Designing a nanobody against a MobA-like NTP transferase domain

The target is a MobA-like NTP transferase domain-containing protein from Methanocaldococcaceae, possibly represented here by a single domain. The binding site spans a helix, several strands and neighbouring loops, mixing nonpolar patches with charged side chains.

Target sequence: MDALVMAGGKGTRMGNVEKPIVKLYNKCLIDYVLSSLLKSKVKNIFVAVSPNTPKTKEYIKSTYKDFKNIIAIDTSGNGYINDLNECIGYFSEPFLVVSSDLINLTSKIINSIVDYFYCIKAKNPDVEALAVMIPKEKYPNPSIDFNGLVPVGINVLSPKQGYQKEEIMIIDELIFNINTKDDLKLAEMLLKNKDIKIQ

Starting nanobody: QVQLVESGGGLVQAGGSLRLSCAASGFLSRFAIMHWYRQAPGKEREWVAAITLSSGRTHYADSVKGRFTISRDNAKNTVYLQMNSLKPEDTAVYYCNVEYPIGPGDVEEYWGQGTQVTVSS

Structure prediction before any mutation:
């Protein structure tokens, strides 16, 4: 399974900075995600960048230049869903989609998601997609929920347009998203207190 | 790009029926929520109905309950609004809207261009 890292957003809630290269404990947010993907069952890693994230593009090309399986790809930067649609053509089979800010996404969690998708697809070949969710009570200060579940910015998608038959994977571990400066402070505290783990 | 195209509007007599369609192009999430809104001349845009694409769960504004039915055909990437027992006060431009939840507290919205519904007395 290949992966797509979404790194082309405007970072509006972070003060209009390039969120993927914001640092936490002297390491870029995207580096936590890429490190875990490199240690996982995932093969090729595509990093979707945009005109909103030119410094992120240069960072990927320079820092990961010796990694043949990390490929920066350009998107329009006209919204997450539009950028995702522009990337579908790079894939020929189901692929993992992850946000660039999932600092505590581990290779163990990535492998469990990949294995779960192929397991459910073997039992039901009509399955085309997977949404990864956590129970609401596990997420600090959730702003949205779907019947007691919180989406965490991790999906498996098929390389096609339109509706996809989607299953839900509920995980019992907090996957923390960083959207605001307050989220960054909370992530720092959670790591300091060992309430979340990094790899 | 995500595009929403409404159709099925027109002129109808009071008590009549119309079926609106919203054809979506581009990628659709399963946790996307499709909405119908309407805007009468000189009035603010008001919410009419919603459907969650994954579950098929529906919600309606009080002004349309029992008369309007929202439905989906996920294979065609299309959402419908069946409007029965139409009244002159239902005269408006009807807009399709989609909400995409990206992550915790992160939602994107897309709008169609609208279709005119005119109910004559």
């Amino acid at each position: 399974m290949d992966a797509l890292v979404m790194a082309g957003g405007k970072g509006t809630r972070m003060g209009n900075v390039e969120k993927p290269i914001v640092k936490l404990y002297n390491k870029c947010l995207i580096d936590y995600v890429l490190s875990s993907l490199l240690k996982s069952k995932v093969k090729n890693i595509f990093v979707a960048v945009s005109p909103n994230t030119p410094k992120t593009k240069e960072y990927i090309k320079s820092t990961y230049k010796d990694f043949k399986n990390i490929i920066a790809i350009d998107t329009s930067g006209n919204g997450y869903i539009n950028d995702l649609n522009e990337c579908i053509g790079y894939f020929s089979e189901p692929f993992l989609v992850v946000s660039s800010d999932l600092i505590n996404l581990t290779s163990k969690i990535i492998n469990s998601i990949v294995d779960y998708f192929y397991c459910i697809k073997a039992k039901n070949p009509d399955v085309e997609a997977l949404a990864v969710m956590i129970p609401k009570e596990k997420y600090p200060n959730p702003s949205i929920d779907f019947n007691g579940l919180v989406p965490v910015g991790i999906n498996v998608l098929s390389p096609k347009q339109g509706y996809q038959k989607e299953e839900i994977m509920i995980i019992d571990e907090l996957i923390f998203n960083i959207n605001t400066k307050d989220d960054l402070k909370l992530a720092e505290m959670l790591l300091k207190n060992k309430d979340i783990k990094i790899q | 790009q995500v595009q929403l195209v409404e159709s099925g509007g027109g002129l109808v007599q009071a008590g009549g029926s119309l079926r609106l369609s919203c054809a979506a192009s581009g990628f659709l999430s399963r946790f996307a929520i499709m909405h119908w809104y309407r805007q009468a001349p000189g009035k603010e845009r008001e919410w009419v109905a919603a459907i969650t694409l994954s579950s098929g769960r529906t919600h309606y504004a009080d002004s349309v309950k029992g008369r309007f039915t929202i439905s989906r055909d996920n294979a065609k990437n299309t959402v419908y609004l069946q409007m029965n027992s139409l009244k002159p006060e239902d005269t408006a431009v009807y807009y399709c809207n989609v909400e995409y939840p990206i992550g915790p507290g992160d939602v994107e919205e897309y709008w169609g261009q609208g279709t005119q519904v005119t109910v004559s007395s």

The nanobody reaches this site mainly through its CDR1 and CDR3 loops. Residues are numbered sequentially along each chain, not by an antibody scheme. All structures and binding effects here are computed, not measured. Each variant is built on and compared with the reference, the best design so far.

Q: Does phenylalanine in place of the binder's Tyr100, in CDR3, compromise predicted binding?

A: No, it matches the reference, which stays. Either ring rests against the target's Ile81, so the tyrosine hydroxyl appears to add little.

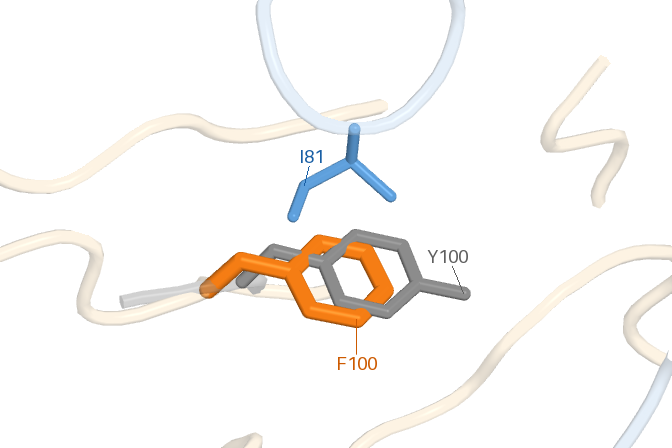
Phenylalanine (orange) in place of Tyr100 (gray), with the target's Ile81 (blue). In every panel, a dashed line is a polar contact in that particular model; the discussion ignores those that don't recur across predictions.

Q: If we put arginine in place of Glu108 in CDR3, do we lose predicted affinity?

A: Yes, it falls sharply, and the change is dropped. Glutamate lies against the target's Gly79 and Tyr80 and hydrogen-bonds to the backbone of Tyr80 and Ile81. Backbone NH groups at the start of a helix favor an acidic partner, a role arginine probably cannot fill. The variant cannot be placed reliably on the target, so its contacts are unknown.

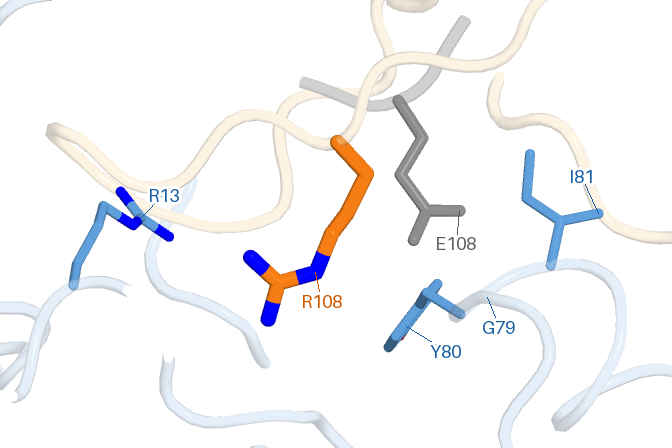
Arginine in place of Glu108, with the target's Arg13, Gly79, Tyr80 and Ile81.

Q: Is predicted binding lower or higher with alanine in place of Gly103 in CDR3?

A: Neither; it is essentially the same, and glycine stays. Glycine only grazes the target's Ile144 and Pro151, whereas alanine meets Val152. There seems to be room for a side chain, though a methyl group brings no clear benefit.

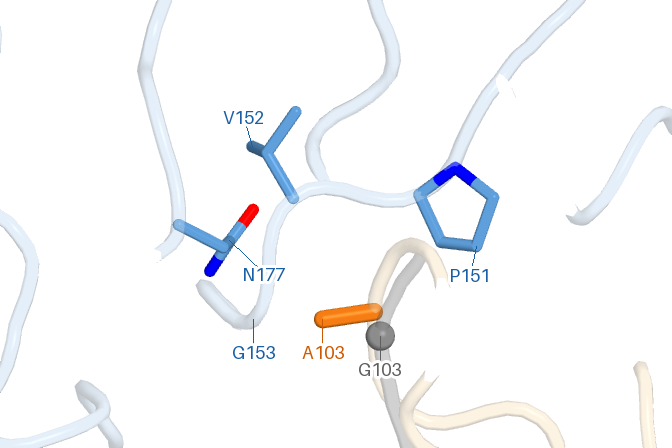
Alanine in place of Gly103, with the target's Pro151, Val152, Gly153 and Asn177.

Q: Could leucine in place of Phe31 in CDR1 boost binding?

A: Yes, it is predicted to, and this variant becomes the reference. Phenylalanine touches the target's Ala131, Met133, Phe146, Glu166 and Ile168; leucine keeps Ala131 and Met133. A smaller, more flexible hydrophobic group may fit this patch more comfortably, but the contacts alone do not explain the gain.

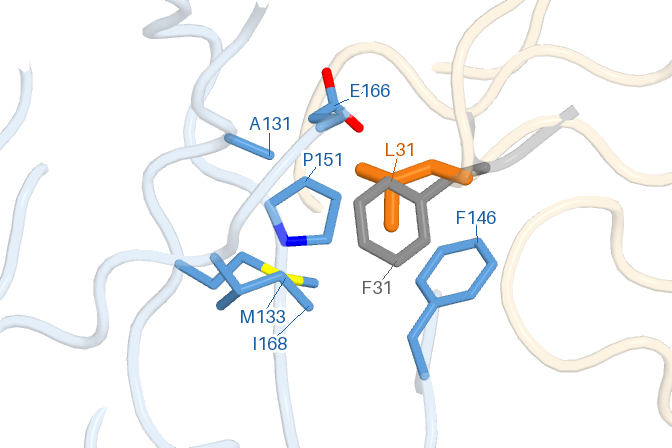
Leucine in place of Phe31, with the target's Ala131, Met133, Phe146, Glu166 and Ile168.

Q: Is this binder improved by valine in place of Ile102 in CDR3?

A: It appears not; predicted binding worsens, and isoleucine stays. Isoleucine sits against the target's Tyr80, with a backbone hydrogen bond to Gly153. Valine touches Tyr80 and Ile81 but loses that bond. Being a carbon shorter, it may fill the space less well.

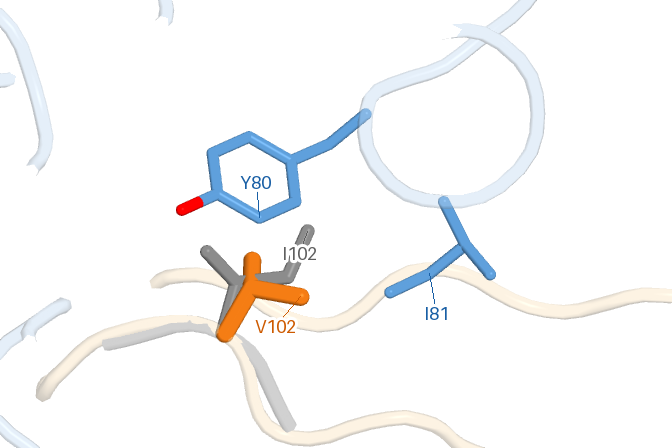
Valine in place of Ile102, with the target's Tyr80 and Ile81.

Q: Do aspartate in place of Gly103, threonine in place of Val107 and alanine in place of Glu108, all in CDR3, together compromise predicted binding?

A: Yes, they compromise it, and none is kept. Aspartate reaches the target's Val152 and Asn177 and hydrogen-bonds to Asn179, but brings its negative charge close to the target's Asp101. Threonine loosens valine's contact with the target's Ile144, and alanine gives up glutamate's bonds to the Tyr80 and Ile81 backbone. Any of these could hurt, and the variant cannot separate them.

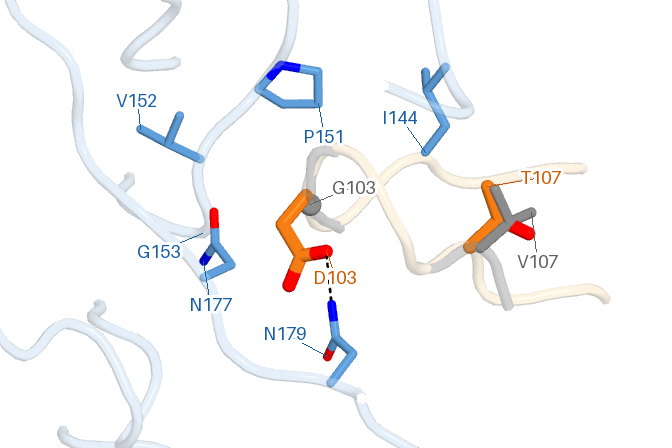
Aspartate in place of Gly103 and threonine in place of Val107, with the target's Ile144, Val152, Asn177 and Asn179.

Q: If we put histidine in place of the binder's Tyr100, do we lose predicted affinity?

A: No, affinity is kept, and the reference is unchanged. Histidine leans on the target's Ile81 as tyrosine and phenylalanine do, suggesting that this contact accepts rings of differing size and polarity.

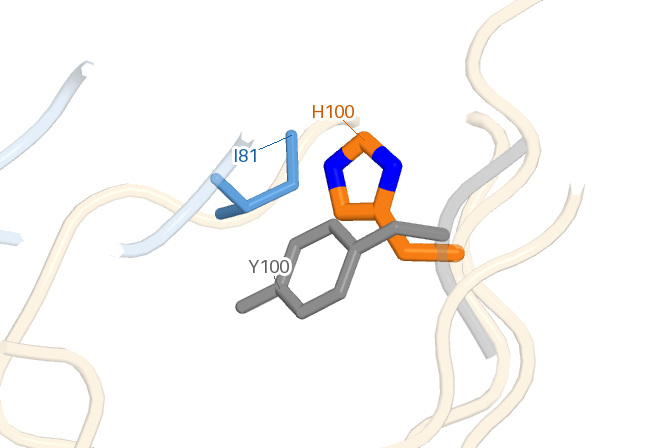
Histidine in place of Tyr100, with the target's Ile81.

Q: Is predicted binding lower or higher with serine in place of Pro104 in CDR3?

A: Lower, so proline stays. Proline nestles against the target's Tyr139, Val150 and Asn177. Serine hydrogen-bonds to Tyr139 and Asn177 and gains a backbone bond to Pro151, but loses the Val150 contact and a backbone bond to Ile144. The new bonds may not repay the cost of taking a hydroxyl out of water into partly nonpolar surroundings.

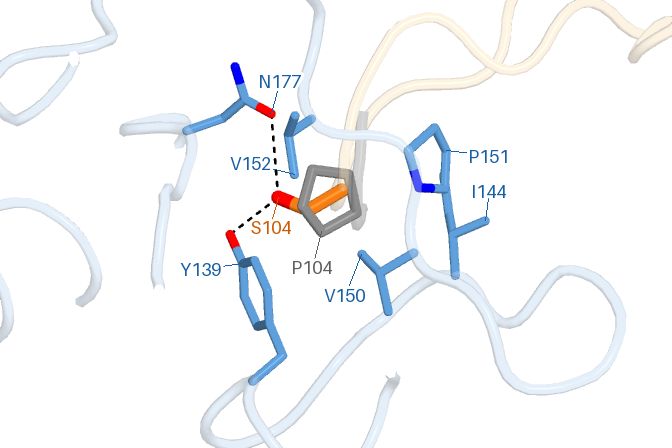
Serine in place of Pro104, with the target's Tyr139, Ile144, Val150, Pro151 and Asn177.

Q: Could arginine in place of the binder's Gly103 boost binding?

A: Yes, a gain is predicted, and this becomes the reference. Where glycine scarcely reaches the target, arginine extends along Val152, Gly153 and Asn177, hydrogen-bonds to Asn179 and forms a salt bridge with the target's Asp101. That pairing, unavailable to alanine or aspartate, plausibly outweighs repulsion from the target's nearby Lys19.

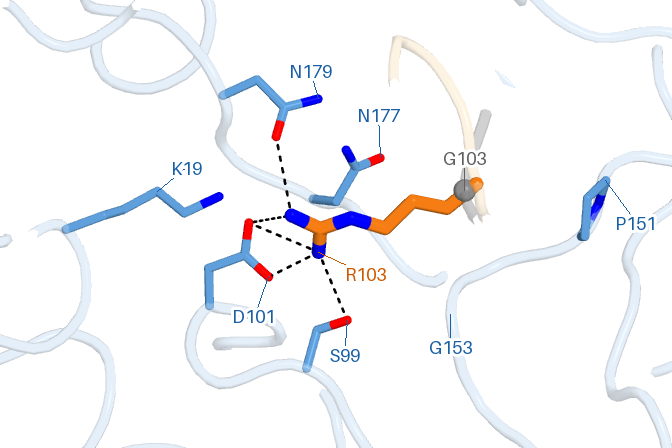
Arginine in place of Gly103, with the target's Lys19, Asp101, Gly153, Asn177 and Asn179.

Q: Is this binder improved by glycine in place of Arg30 in CDR1, together with glycine in place of Pro104 and aspartate in place of Gly105 in CDR3?

A: It appears so; predicted binding improves, and all three are carried forward. Gly30 gives up arginine's hydrogen bond to the target's Asn155, while the binder's neighbouring Leu28 and Ser29 gain contacts with the target's Tyr163 and Glu166, respectively. Gly104 trades proline's packing on the target's Tyr139 and Val150 for a backbone bond to Pro151. Asp105 replaces backbone bonds to the target's Arg13 and Ser143 with a salt bridge to Arg13 and a hydrogen bond to Asn179. No single change can be given the credit.

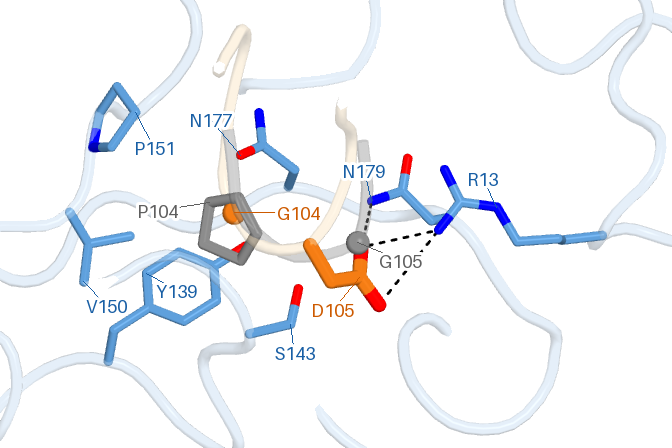
Glycine in place of Pro104 and aspartate in place of Gly105, with the target's Arg13, Tyr139, Pro151 and Asn179.

Q: Does glutamate in place of the binder's Ile102 compromise predicted binding?

A: Yes, it does, and the change is dropped. Isoleucine now rests on the target's Tyr80 and Ile81. Glutamate keeps Ile81 and hydrogen-bonds to Asn155 and the Gly153 backbone, but leaves Tyr80. Taken with the valine result, this suggests that a well-fitting hydrophobic side chain matters more here than hydrogen bonds.

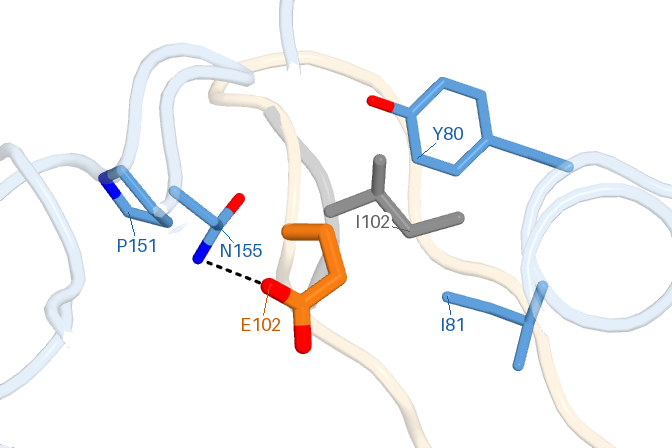
Glutamate in place of Ile102, with the target's Tyr80, Ile81 and Asn155.

Q: If we put isoleucine in place of Tyr110 in CDR3, do we lose predicted affinity?

A: No, it holds level, and tyrosine stays. Tyrosine lies against the target's Ile81 and Asn82, which isoleucine only brushes. Either this contact contributes little, or new packing by the binder's Val2 and Phe27 along the same helix compensates.

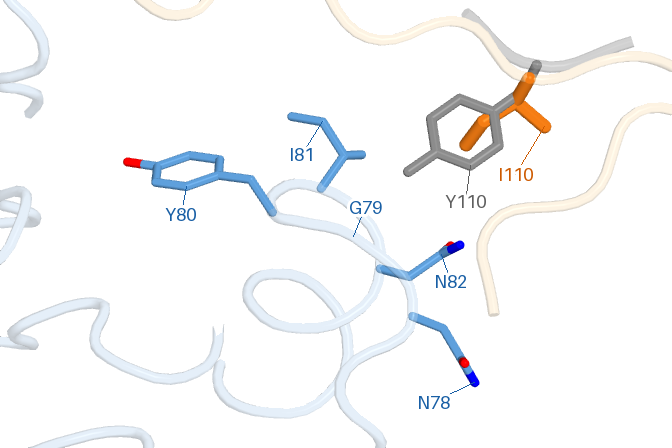
Isoleucine in place of Tyr110, with the target's Ile81 and Asn82.

Q: Is predicted binding lower or higher with tryptophan in place of the binder's Arg103?

A: Lower, so arginine stays. Tryptophan covers the target's Ser99, Val152, Gly153 and Asn177 as arginine does, and adds Tyr80. However, it loses the salt bridge to the target's Asp101 and a hydrogen bond to Ser99. Bulk apparently cannot replace these polar interactions.

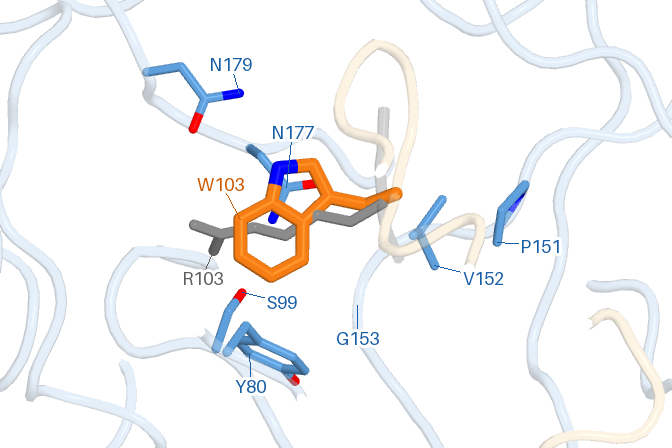
Tryptophan in place of Arg103, with the target's Tyr80, Ser99, Val152, Gly153 and Asn177.

Q: Could glutamine in place of Phe27 in CDR1 boost binding?

A: No, it is predicted to reduce binding greatly, and phenylalanine stays. The ring sits among the target's Ile81, Leu84, Leu157 and Gln164. Glutamine retains the Gln164 contact and the backbone's hydrogen bonds to Asn85 and Gln161, but loses the nonpolar partners. The ring therefore looks like a hydrophobic anchor.

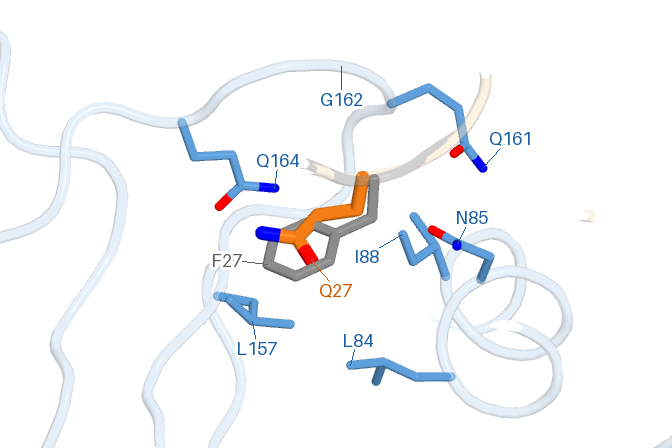
Glutamine in place of Phe27, with the target's Leu84, Asn85, Leu157, Gln161 and Gln164.

Q: Is this binder improved by isoleucine in place of its Gly104?

A: It appears not; predicted binding barely moves, and glycine stays. Isoleucine keeps the backbone bond to the target's Pro151, adds others to Ser143 and Ile144, and packs against Tyr139, Pro142, Val152 and Asn177. Meanwhile the binder's Asp105 lets go of the target's Arg13 and Asn179 and bonds to Ser143 instead. The gains and losses may cancel.

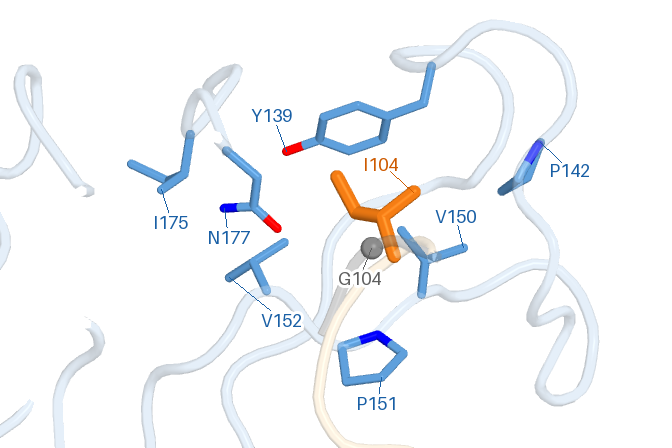
Isoleucine in place of Gly104, with the target's Tyr139, Pro142, Pro151, Val152 and Asn177.

The best design overall carries Gly30, Leu31, Arg103, Gly104 and Asp105. It is predicted to bind far better than the starting nanobody, with a confidently modelled interface.

Final nanobody: QVQLVESGGGLVQAGGSLRLSCAASGFLSGLAIMHWYRQAPGKEREWVAAITLSSGRTHYADSVKGRFTISRDNAKNTVYLQMNSLKPEDTAVYYCNVEYPIRGDDVEEYWGQGTQVTVSS

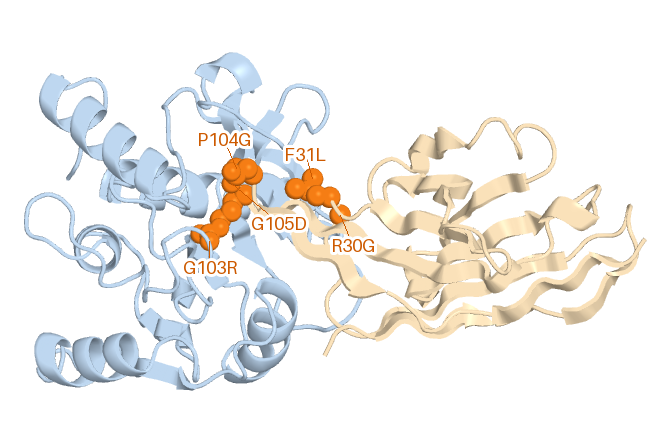
The final complex, with the target pale blue, the binder pale orange and the side chains that differ from the start as orange spheres.

The predictions favor a binder that combines fitted hydrophobic groups with well-placed charges. In CDR1, they favor phenylalanine at position 27, against the target's Ile81, Leu84 and Leu157, and leucine over phenylalanine at 31, against Ala131 and Met133. In CDR3, they favor isoleucine at 102 beside the target's Tyr80, arginine at 103 paired with the target's Asp101, and glutamate at 108 bonded to the backbone of the target's Tyr80 and Ile81. Glycines at 30 and 104 and aspartate at 105, facing the target's Arg13, are supported only as a group.

Binder positions 100 and 110 tolerate the alternatives tried, and 104 accepts isoleucine as readily as glycine. The predictions argue against shortening or charging the side chain at 102, trading the charge at 103 for bulk, or using serine at 104, and most strongly against a polar replacement for Phe27 or a charge reversal at Glu108.